# Editing a nanobody against the arabinose operon regulatory protein

The target is the arabinose operon regulatory protein of Klebsiella pneumoniae.

Target sequence: MPTTHGLTPSATILTPHIAQEVKIETLAAMVFISPSRLAHLFKNELGQTVYAWRETQRINRARWLIQSTSLPLNKIALSVGYSDPVYFTRLFRKHNGIPPGEYRKRYAEMKG

Starting nanobody, numbered sequentially along the chain: QVQLVETGGGLVQAGGSLRLSCATSGFTFSNSFMGWYRQAPGKERELVASIIGGKIKIYADSVKGRFTISRDNAKNTISLEMNSLKPDDTAVYYCNILRLGGGIYQNWGQGTQVTVSS

Modelled complex:
């Protein structure tokens, strides 16, 4: 058994971590507004769709994981919500100008 | 683990003001939706105000013009300035955070009581 149960119960805090699928309907429900209201606010206030914003957040998280860990790139892609590594590579390049493998290499050289 | 602690609740006369604060630890602000929700006895929890996508402020219709949500990134806090309070604002007020990763992760604070007397 390589893992241990590390969480100690707290009598005062009942704020569980909940991992849920990242959809506009789920986000809207969790902030207690309609999906159409959420979409409208993002377009009018940020000039982008909720889905474009979600993509940016996922890619930003992936970049952080590349910088901070040695996890395989396909595992990083899965962890931020992309099951197709070719698609993830294309999106990463769209946002960062270079593929994730090249990004990791350049970041390691900059630190080295 | 993320911890949220609300402060600033109490008893106030109608027309008065309160400022709630939510101290946060164990996370970064940049990927968060953060907000204030309230629950009166026997009622469902409802949105009061939220900062969505790091920048968009939304308010329940019942509090627009009276309440202002703000954040202080240096102190890792969000605040709710409540003015022109009414007895209908009486509730337990909760801080909530949503974080994005591969999924959506939600945390609630313990709540702080706000009581508005007539």
């Amino acid at each position: 058994m390589p893992t241990t149960h590390g969480l100690t119960p707290s009598a005062t805090i009942l704020t569980p971590h909940i991992a849920q699928e990242v959809k506009i309907e789920t986000l809207a429900a969790m902030v207690f507004i309609s999906p159409s209201r959420l979409a409208h606010l993002f377009k009018n206030e940020l000039g982008q769709t909720v889905y474009a914003w979600r993509e940016t957040q996922r890619i930003n998280r992936a970049r952080w994981l590349i910088q901070s860990t040695s996890l395989p790139l396909n595992k990083i892609a899965l962890s931020v919500g992309y099951s197709d590594p070719v698609y993830f590579t294309r999106l990463f390049r769209k946002h960062n100008g270079i593929p994730p493998g090249e990004y990791r290499k350049r970041y390691a050289e900059m630190k080295g | 683990q993320v911890q949220l602690v609300e402060t600033g609740g109490g008893l106030v006369q109608a027309g008065g003001s309160l400022r709630l604060s939510c101290a946060t630890s164990g996370f970064t602000f940049s990927n968060s939706f953060m907000g204030w929700y309230r629950q009166a006895p026997g009622k469902e929890r409802e949105l009061v105000a939220s900062i969505i996508g790091g920048k968009i402020k939304i308010y329940a219709d019942s509090v627009k013009g009276r309440f202002t949500i703000s954040r202080d990134n240096a102190k890792n806090t969000i605040s709710l300035e409540m003015n022109s309070l009414k007895p209908d604002d009486t509730a337990v007020y909760y801080c909530n955070i949503l974080r994005l990763g591969g999924g959506i992760y939600q945390n609630w604070g313990q709540g702080t009581q706000v009581t508005v007397s007539s």

All structures and binding outcomes here come from computation, and none has been measured.

## L to G at position 100, G to A at position 101

With these two CDR3 edits, computed binding goes down, and the starting design remains the incumbent. Binder L100 rests against target V22, W53 and Q57, while G101 only grazes the surface. Losing leucine's hydrophobic side chain is a plausible cost, but the variant cannot be placed reliably.

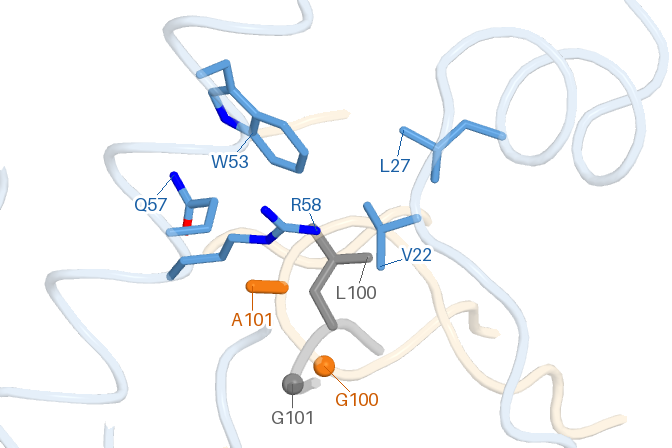
The edits at 100 and 101 are laid onto the earlier pose, with old side chains gray, new ones orange, and target residues including V22, W53 and Q57 blue. Each close-up shows one of several predicted models, with close polar atoms joined by dashes; a bond that most other predictions lack is treated as absent in the text.

## F to I at position 33, Y to H at position 105

This pair leaves computed binding about level and is not kept. In CDR1, F33 touches target V31, F42 and W53, of which isoleucine retains only W53. In CDR3, histidine loses tyrosine's contact with target I18. The pose shifts, and new contacts from framework L47 to target V31 and F32 may compensate.

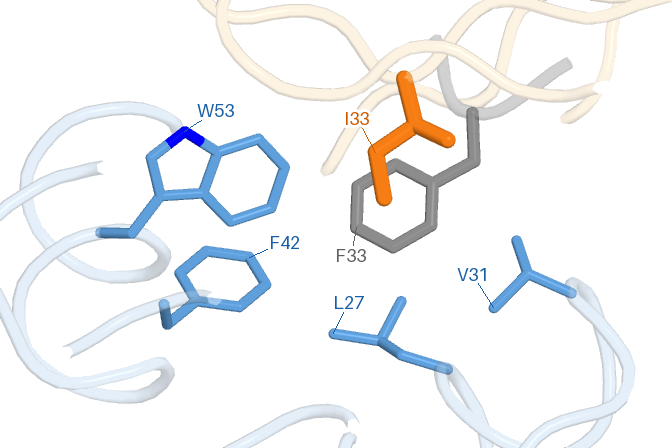
F to I at position 33 is shown beside target V31, F42 and W53.

## G to S at position 102, Y to A at position 105

The prediction scarcely separates this CDR3 variant from the incumbent, which stays. Binder G102 makes a backbone-to-backbone hydrogen bond with target S79, and Y105 meets target I18. The variant's pose is too uncertain to show what replaces them.

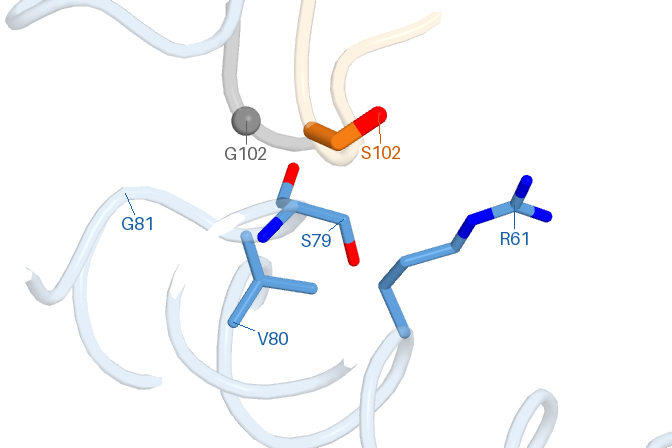
G to S at position 102 appears near target S79, V80 and G81.

## G to S at position 53, I to A at position 56

Computed binding holds roughly steady with these CDR2 edits, and neither is carried forward. Binder G53 skims the target, whereas I56 lies against target L41, E45 and L46. Trimming isoleucine might be expected to cost packing, and without a dependable pose the tie is unexplained.

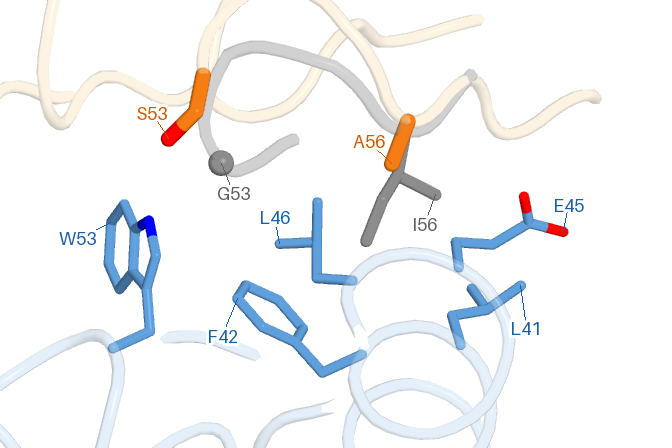
The edits at 53 and 56 are overlaid on the earlier pose beside target L41, F42, E45, L46 and W53.

## N to H at position 31, F to S at position 33

This CDR1 variant comes out behind in the prediction and is dropped. Binder N31 hardly reaches target Q57, but F33 covers the hydrophobic target residues V31, F42 and W53. A small, polar serine probably suits that patch poorly, although the new pose is uncertain and histidine may contribute.

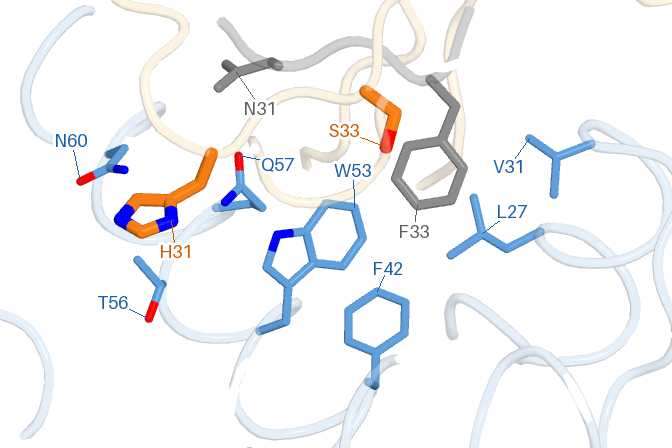
The edits at 31 and 33 are shown with target V31, F42, W53 and Q57.

## G to A at position 53, I to T at position 104

Computed binding goes up sharply, making this variant the incumbent. Alanine's methyl group settles against target F42 and W53, which glycine only brushed. In CDR3, threonine keeps isoleucine's contacts with target V22 and M30 but gives up T26 and L27.

The pose shifts, and binder Y37 and Q106 gain hydrogen bonds to the backbone of target V31 and M30, respectively. Both the added packing and these bonds may help, but neither edit can be credited alone.

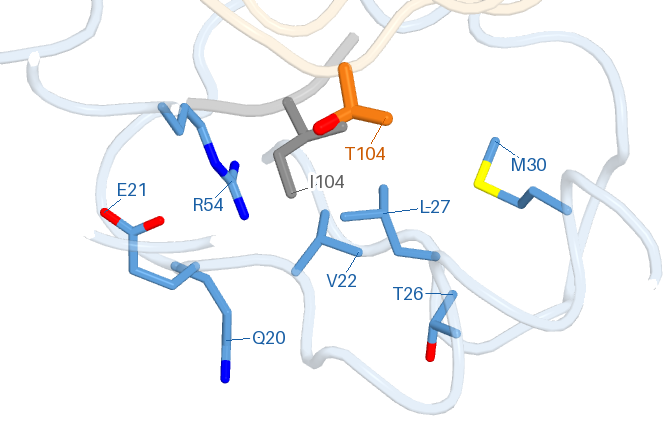
I to T at position 104 is shown among target V22, T26, L27 and M30.

## G to I at position 101

This single CDR3 edit comes out ahead in the prediction and joins the incumbent. Where glycine made only glancing contact, isoleucine lies against target Q57, R58, R61 and V80. The backbone of binder L100 also gains a hydrogen bond to target R58. Arginine and glutamine carry methylene groups below their polar tips, which probably give isoleucine a suitable surface.

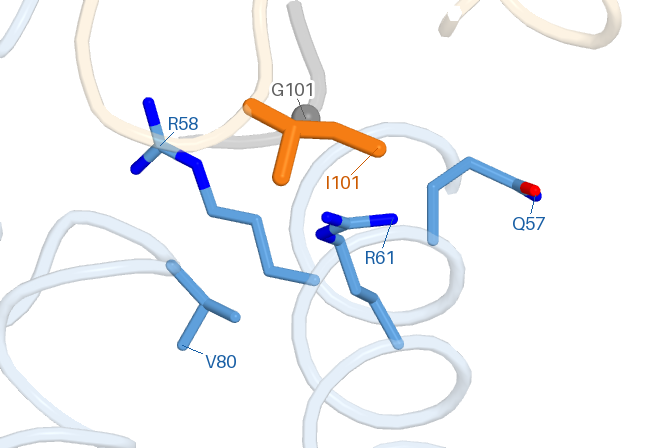
G to I at position 101 appears with target Q57, R58, R61 and V80.

## L to V at position 100, T to H at position 104

Together these edits send computed binding down, so the incumbent stands. Binder L100 contacts target W53 and R54, with a backbone hydrogen bond to R58; valine touches target L27 and W53 and lacks that bond. Histidine loses target V22 and nearly leaves M30, and the shifted pose breaks the hydrogen bond from binder Q106. The ring may fit poorly where threonine sat, though its effect is not isolated.

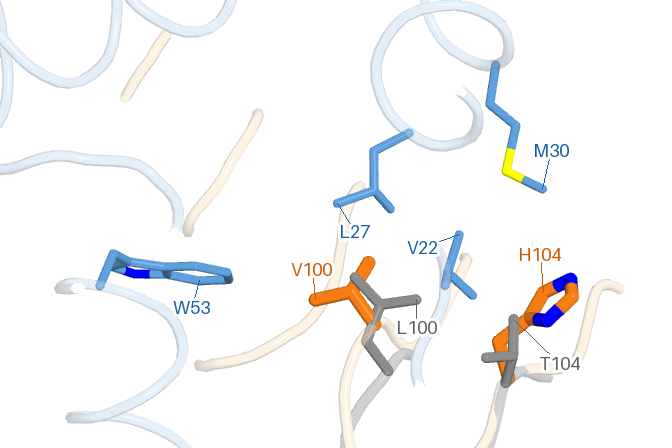
The edits at 100 and 104 are shown near target V22, L27, M30 and W53, with the old binder laid onto the new pose.

## N to P at position 31, L to I at position 100

The variant comes out far ahead in the prediction, and both edits are carried forward. Binder I100 nestles against target L27 and W53, and its backbone bonds to target R54 instead of R58. Proline gives up the contacts that N31 has by now with target W53 and Q57.

In the shifted pose, binder F29 reaches target R61 and W64, and binder S32 replaces F33 against target W53. Proline's restricted backbone may shape CDR1 favorably, and isoleucine's branching may improve the fit, but their shares are unknown.

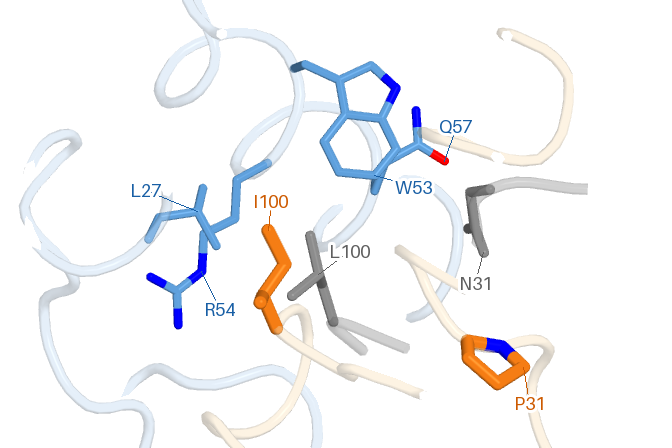
The edits at 31 and 100 appear beside target L27, W53, R54 and Q57.

## F to M at position 33, I to M at position 100

With two methionines, computed binding goes down and the incumbent is retained. Binder residue 33 trades target L38 and F42 for L27 and M30, keeping V31. Binder residue 100 leaves target W53 and its bond to R54, lying instead on V22, I24 and L27. The pose shifts despite both side chains remaining hydrophobic, which suggests that shape matters too.

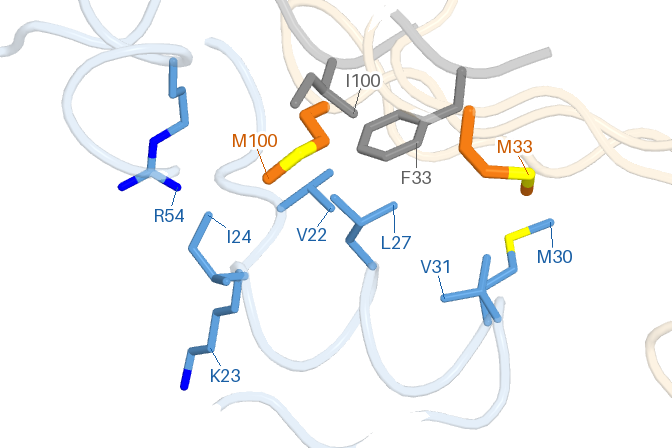
The methionine edits at 33 and 100 are shown with target V22, I24, L27, M30 and V31.

## I to Y at position 101, T to R at position 104

This pair falls far behind in the prediction and is discarded. Binder I101 now spans target W53, R54, Q57, R58 and R61, with a backbone hydrogen bond to R58. Tyrosine loses W53, R54 and that bond. Arginine abandons target V22 and M30 and merely grazes Q20. Either larger side chain could drive the accompanying shift, which pulls binder F33 off target L38 and F42.

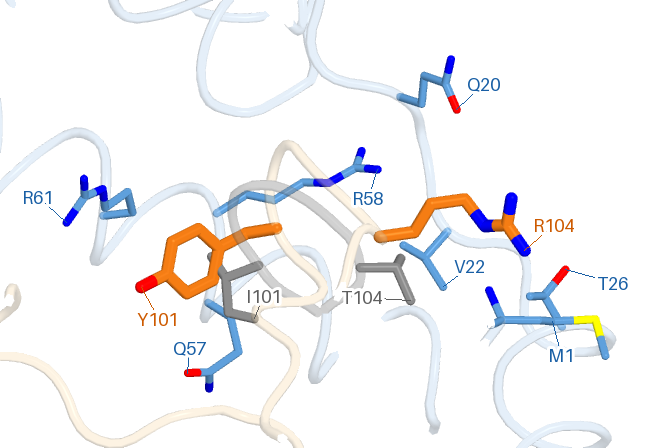
The edits at 101 and 104 appear with target Q20, V22, Q57, R58 and R61.

## I to Y at position 56, I to V at position 100

Computed binding goes down steeply, and neither edit is kept. In the incumbent, I56 meets target E45 and L46, and I100 meets target L27 and W53. Tyrosine may crowd its site or valine underfill its own, but the variant has no trustworthy pose to test either idea.

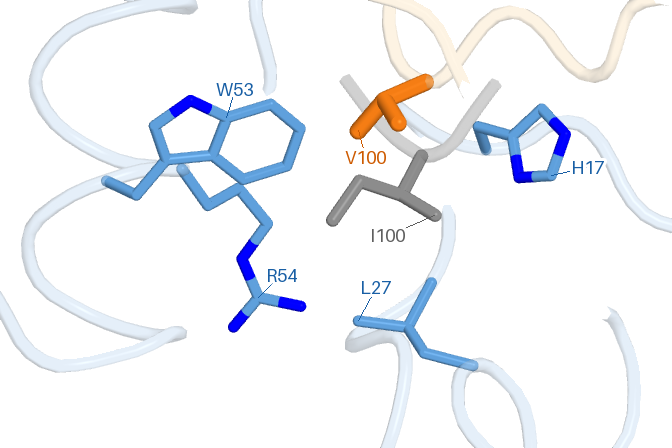
I to V at position 100 is shown near target L27, W53 and R54.

## F to V at position 29, Y to K at position 59

These edits leave the variant far behind the incumbent in the prediction. Valine loses the hold of binder F29 on target R61 and W64. In CDR2, Y59 only skims target R37, and lysine finds no lasting partner. The pose shifts, separating binder Y37 from target V31. Aromatic rings pair well with arginine and tryptophan, so losing F29 seems the likelier cause.

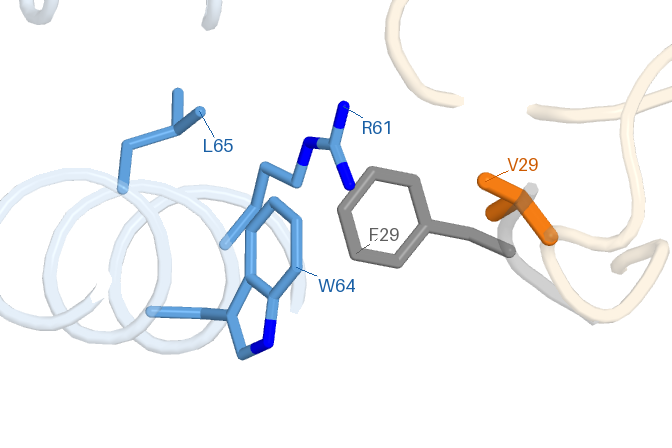
F to V at position 29 appears beside target R61, W64 and L65.

## I to Q at position 101

On its own, glutamine takes computed binding down, so isoleucine stays. Close packing along the target helix from W53 to R61 gives way to marginal contact, and the backbone bond to target R58 disappears. Despite its polar residues, this site appears to prefer a compact hydrophobic partner.

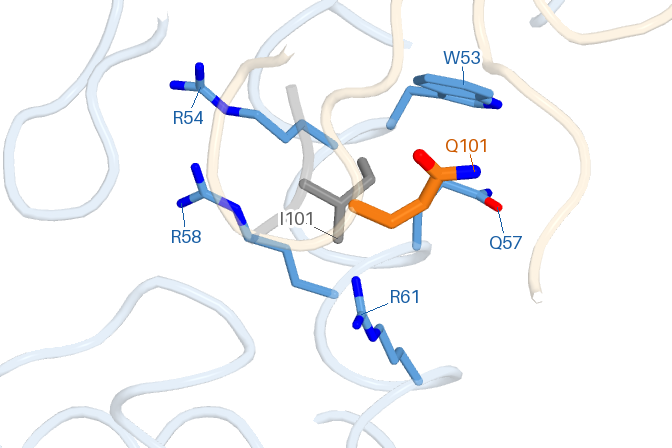
I to Q at position 101 is shown with target W53, R54, Q57, R58 and R61.

## Y to F at position 105

Computed binding is essentially unchanged, and the incumbent keeps tyrosine. Neither ring has a persistent target contact in this pose, which probably explains why removing the hydroxyl matters so little.

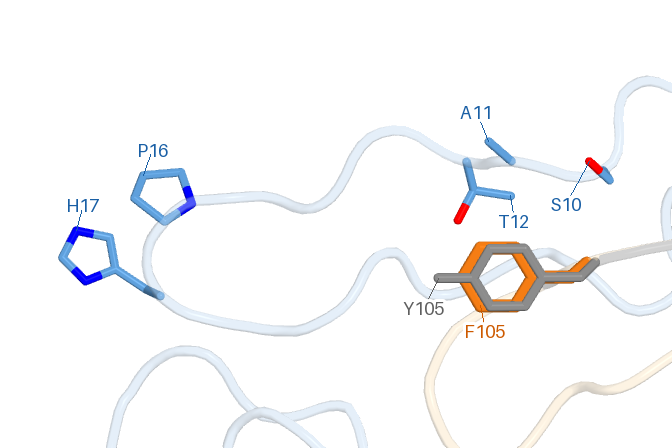
Y to F at position 105 appears with target T12, P16 and H17.

## I to G at position 101

Restoring glycine sends computed binding far down, and the edit is rejected. The packing along the target helix largely vanishes, as does the bond to target R58. Binder F29 also loses target W64, and binder T104 loses target V22, suggesting that isoleucine supports contacts beyond its own.

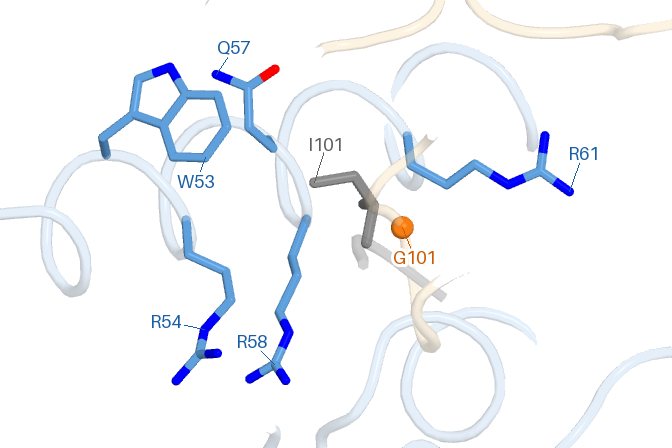
I to G at position 101 is shown against target W53, R54, Q57, R58 and R61.

## The resulting design and what the target favors

The best design overall comes out far ahead of the start in the prediction. It carries N to P at position 31, G to A at position 53, L to I at position 100, G to I at position 101 and I to T at position 104.

Final sequence: QVQLVETGGGLVQAGGSLRLSCATSGFTFSPSFMGWYRQAPGKERELVASIIAGKIKIYADSVKGRFTISRDNAKNTISLEMNSLKPDDTAVYYCNILRIIGGTYQNWGQGTQVTVSS

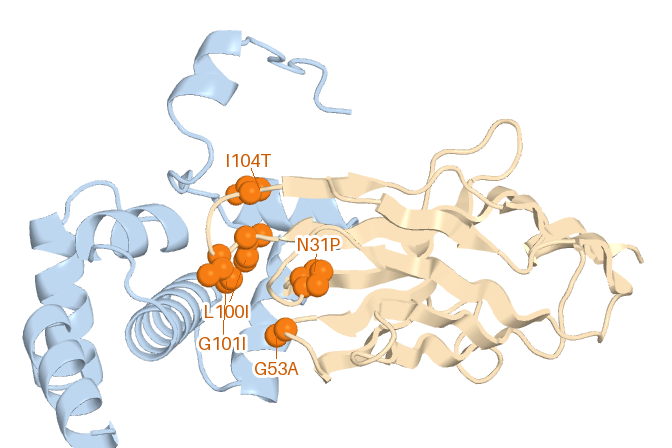
The final complex shows the target in pale blue and the binder in pale orange, with side chains that differ from the start as orange spheres.

The predictions most clearly favor a branched hydrophobic side chain at binder position 101, lying along the target helix from W53 to R61. Single edits place isoleucine ahead of both glycine and glutamine. Paired edits, which are less conclusive, favor isoleucine at 100 against target L27 and W53, a small alanine at 53 against target F42 and W53, a compact threonine at 104 against target V22 and M30, and proline at 31.

Around these, the modelled interface uses aromatic rings: binder F29 on target R61 and W64, and binder F33 on target V31, L38 and F42, although isoleucine at 33 is tolerated in an early pair. Binder Y37 and Q106 supply hydrogen bonds to the target backbone, while position 105 appears permissive.

The predictions argue against glycine or glutamine at 101. More tentatively, they disfavor bulky replacements at 56, 101 and 104, shrinking 29 or 100, serine at 33, and methionines at 33 and 100. Overall, they favor closely fitted nonpolar packing supported by backbone hydrogen bonds.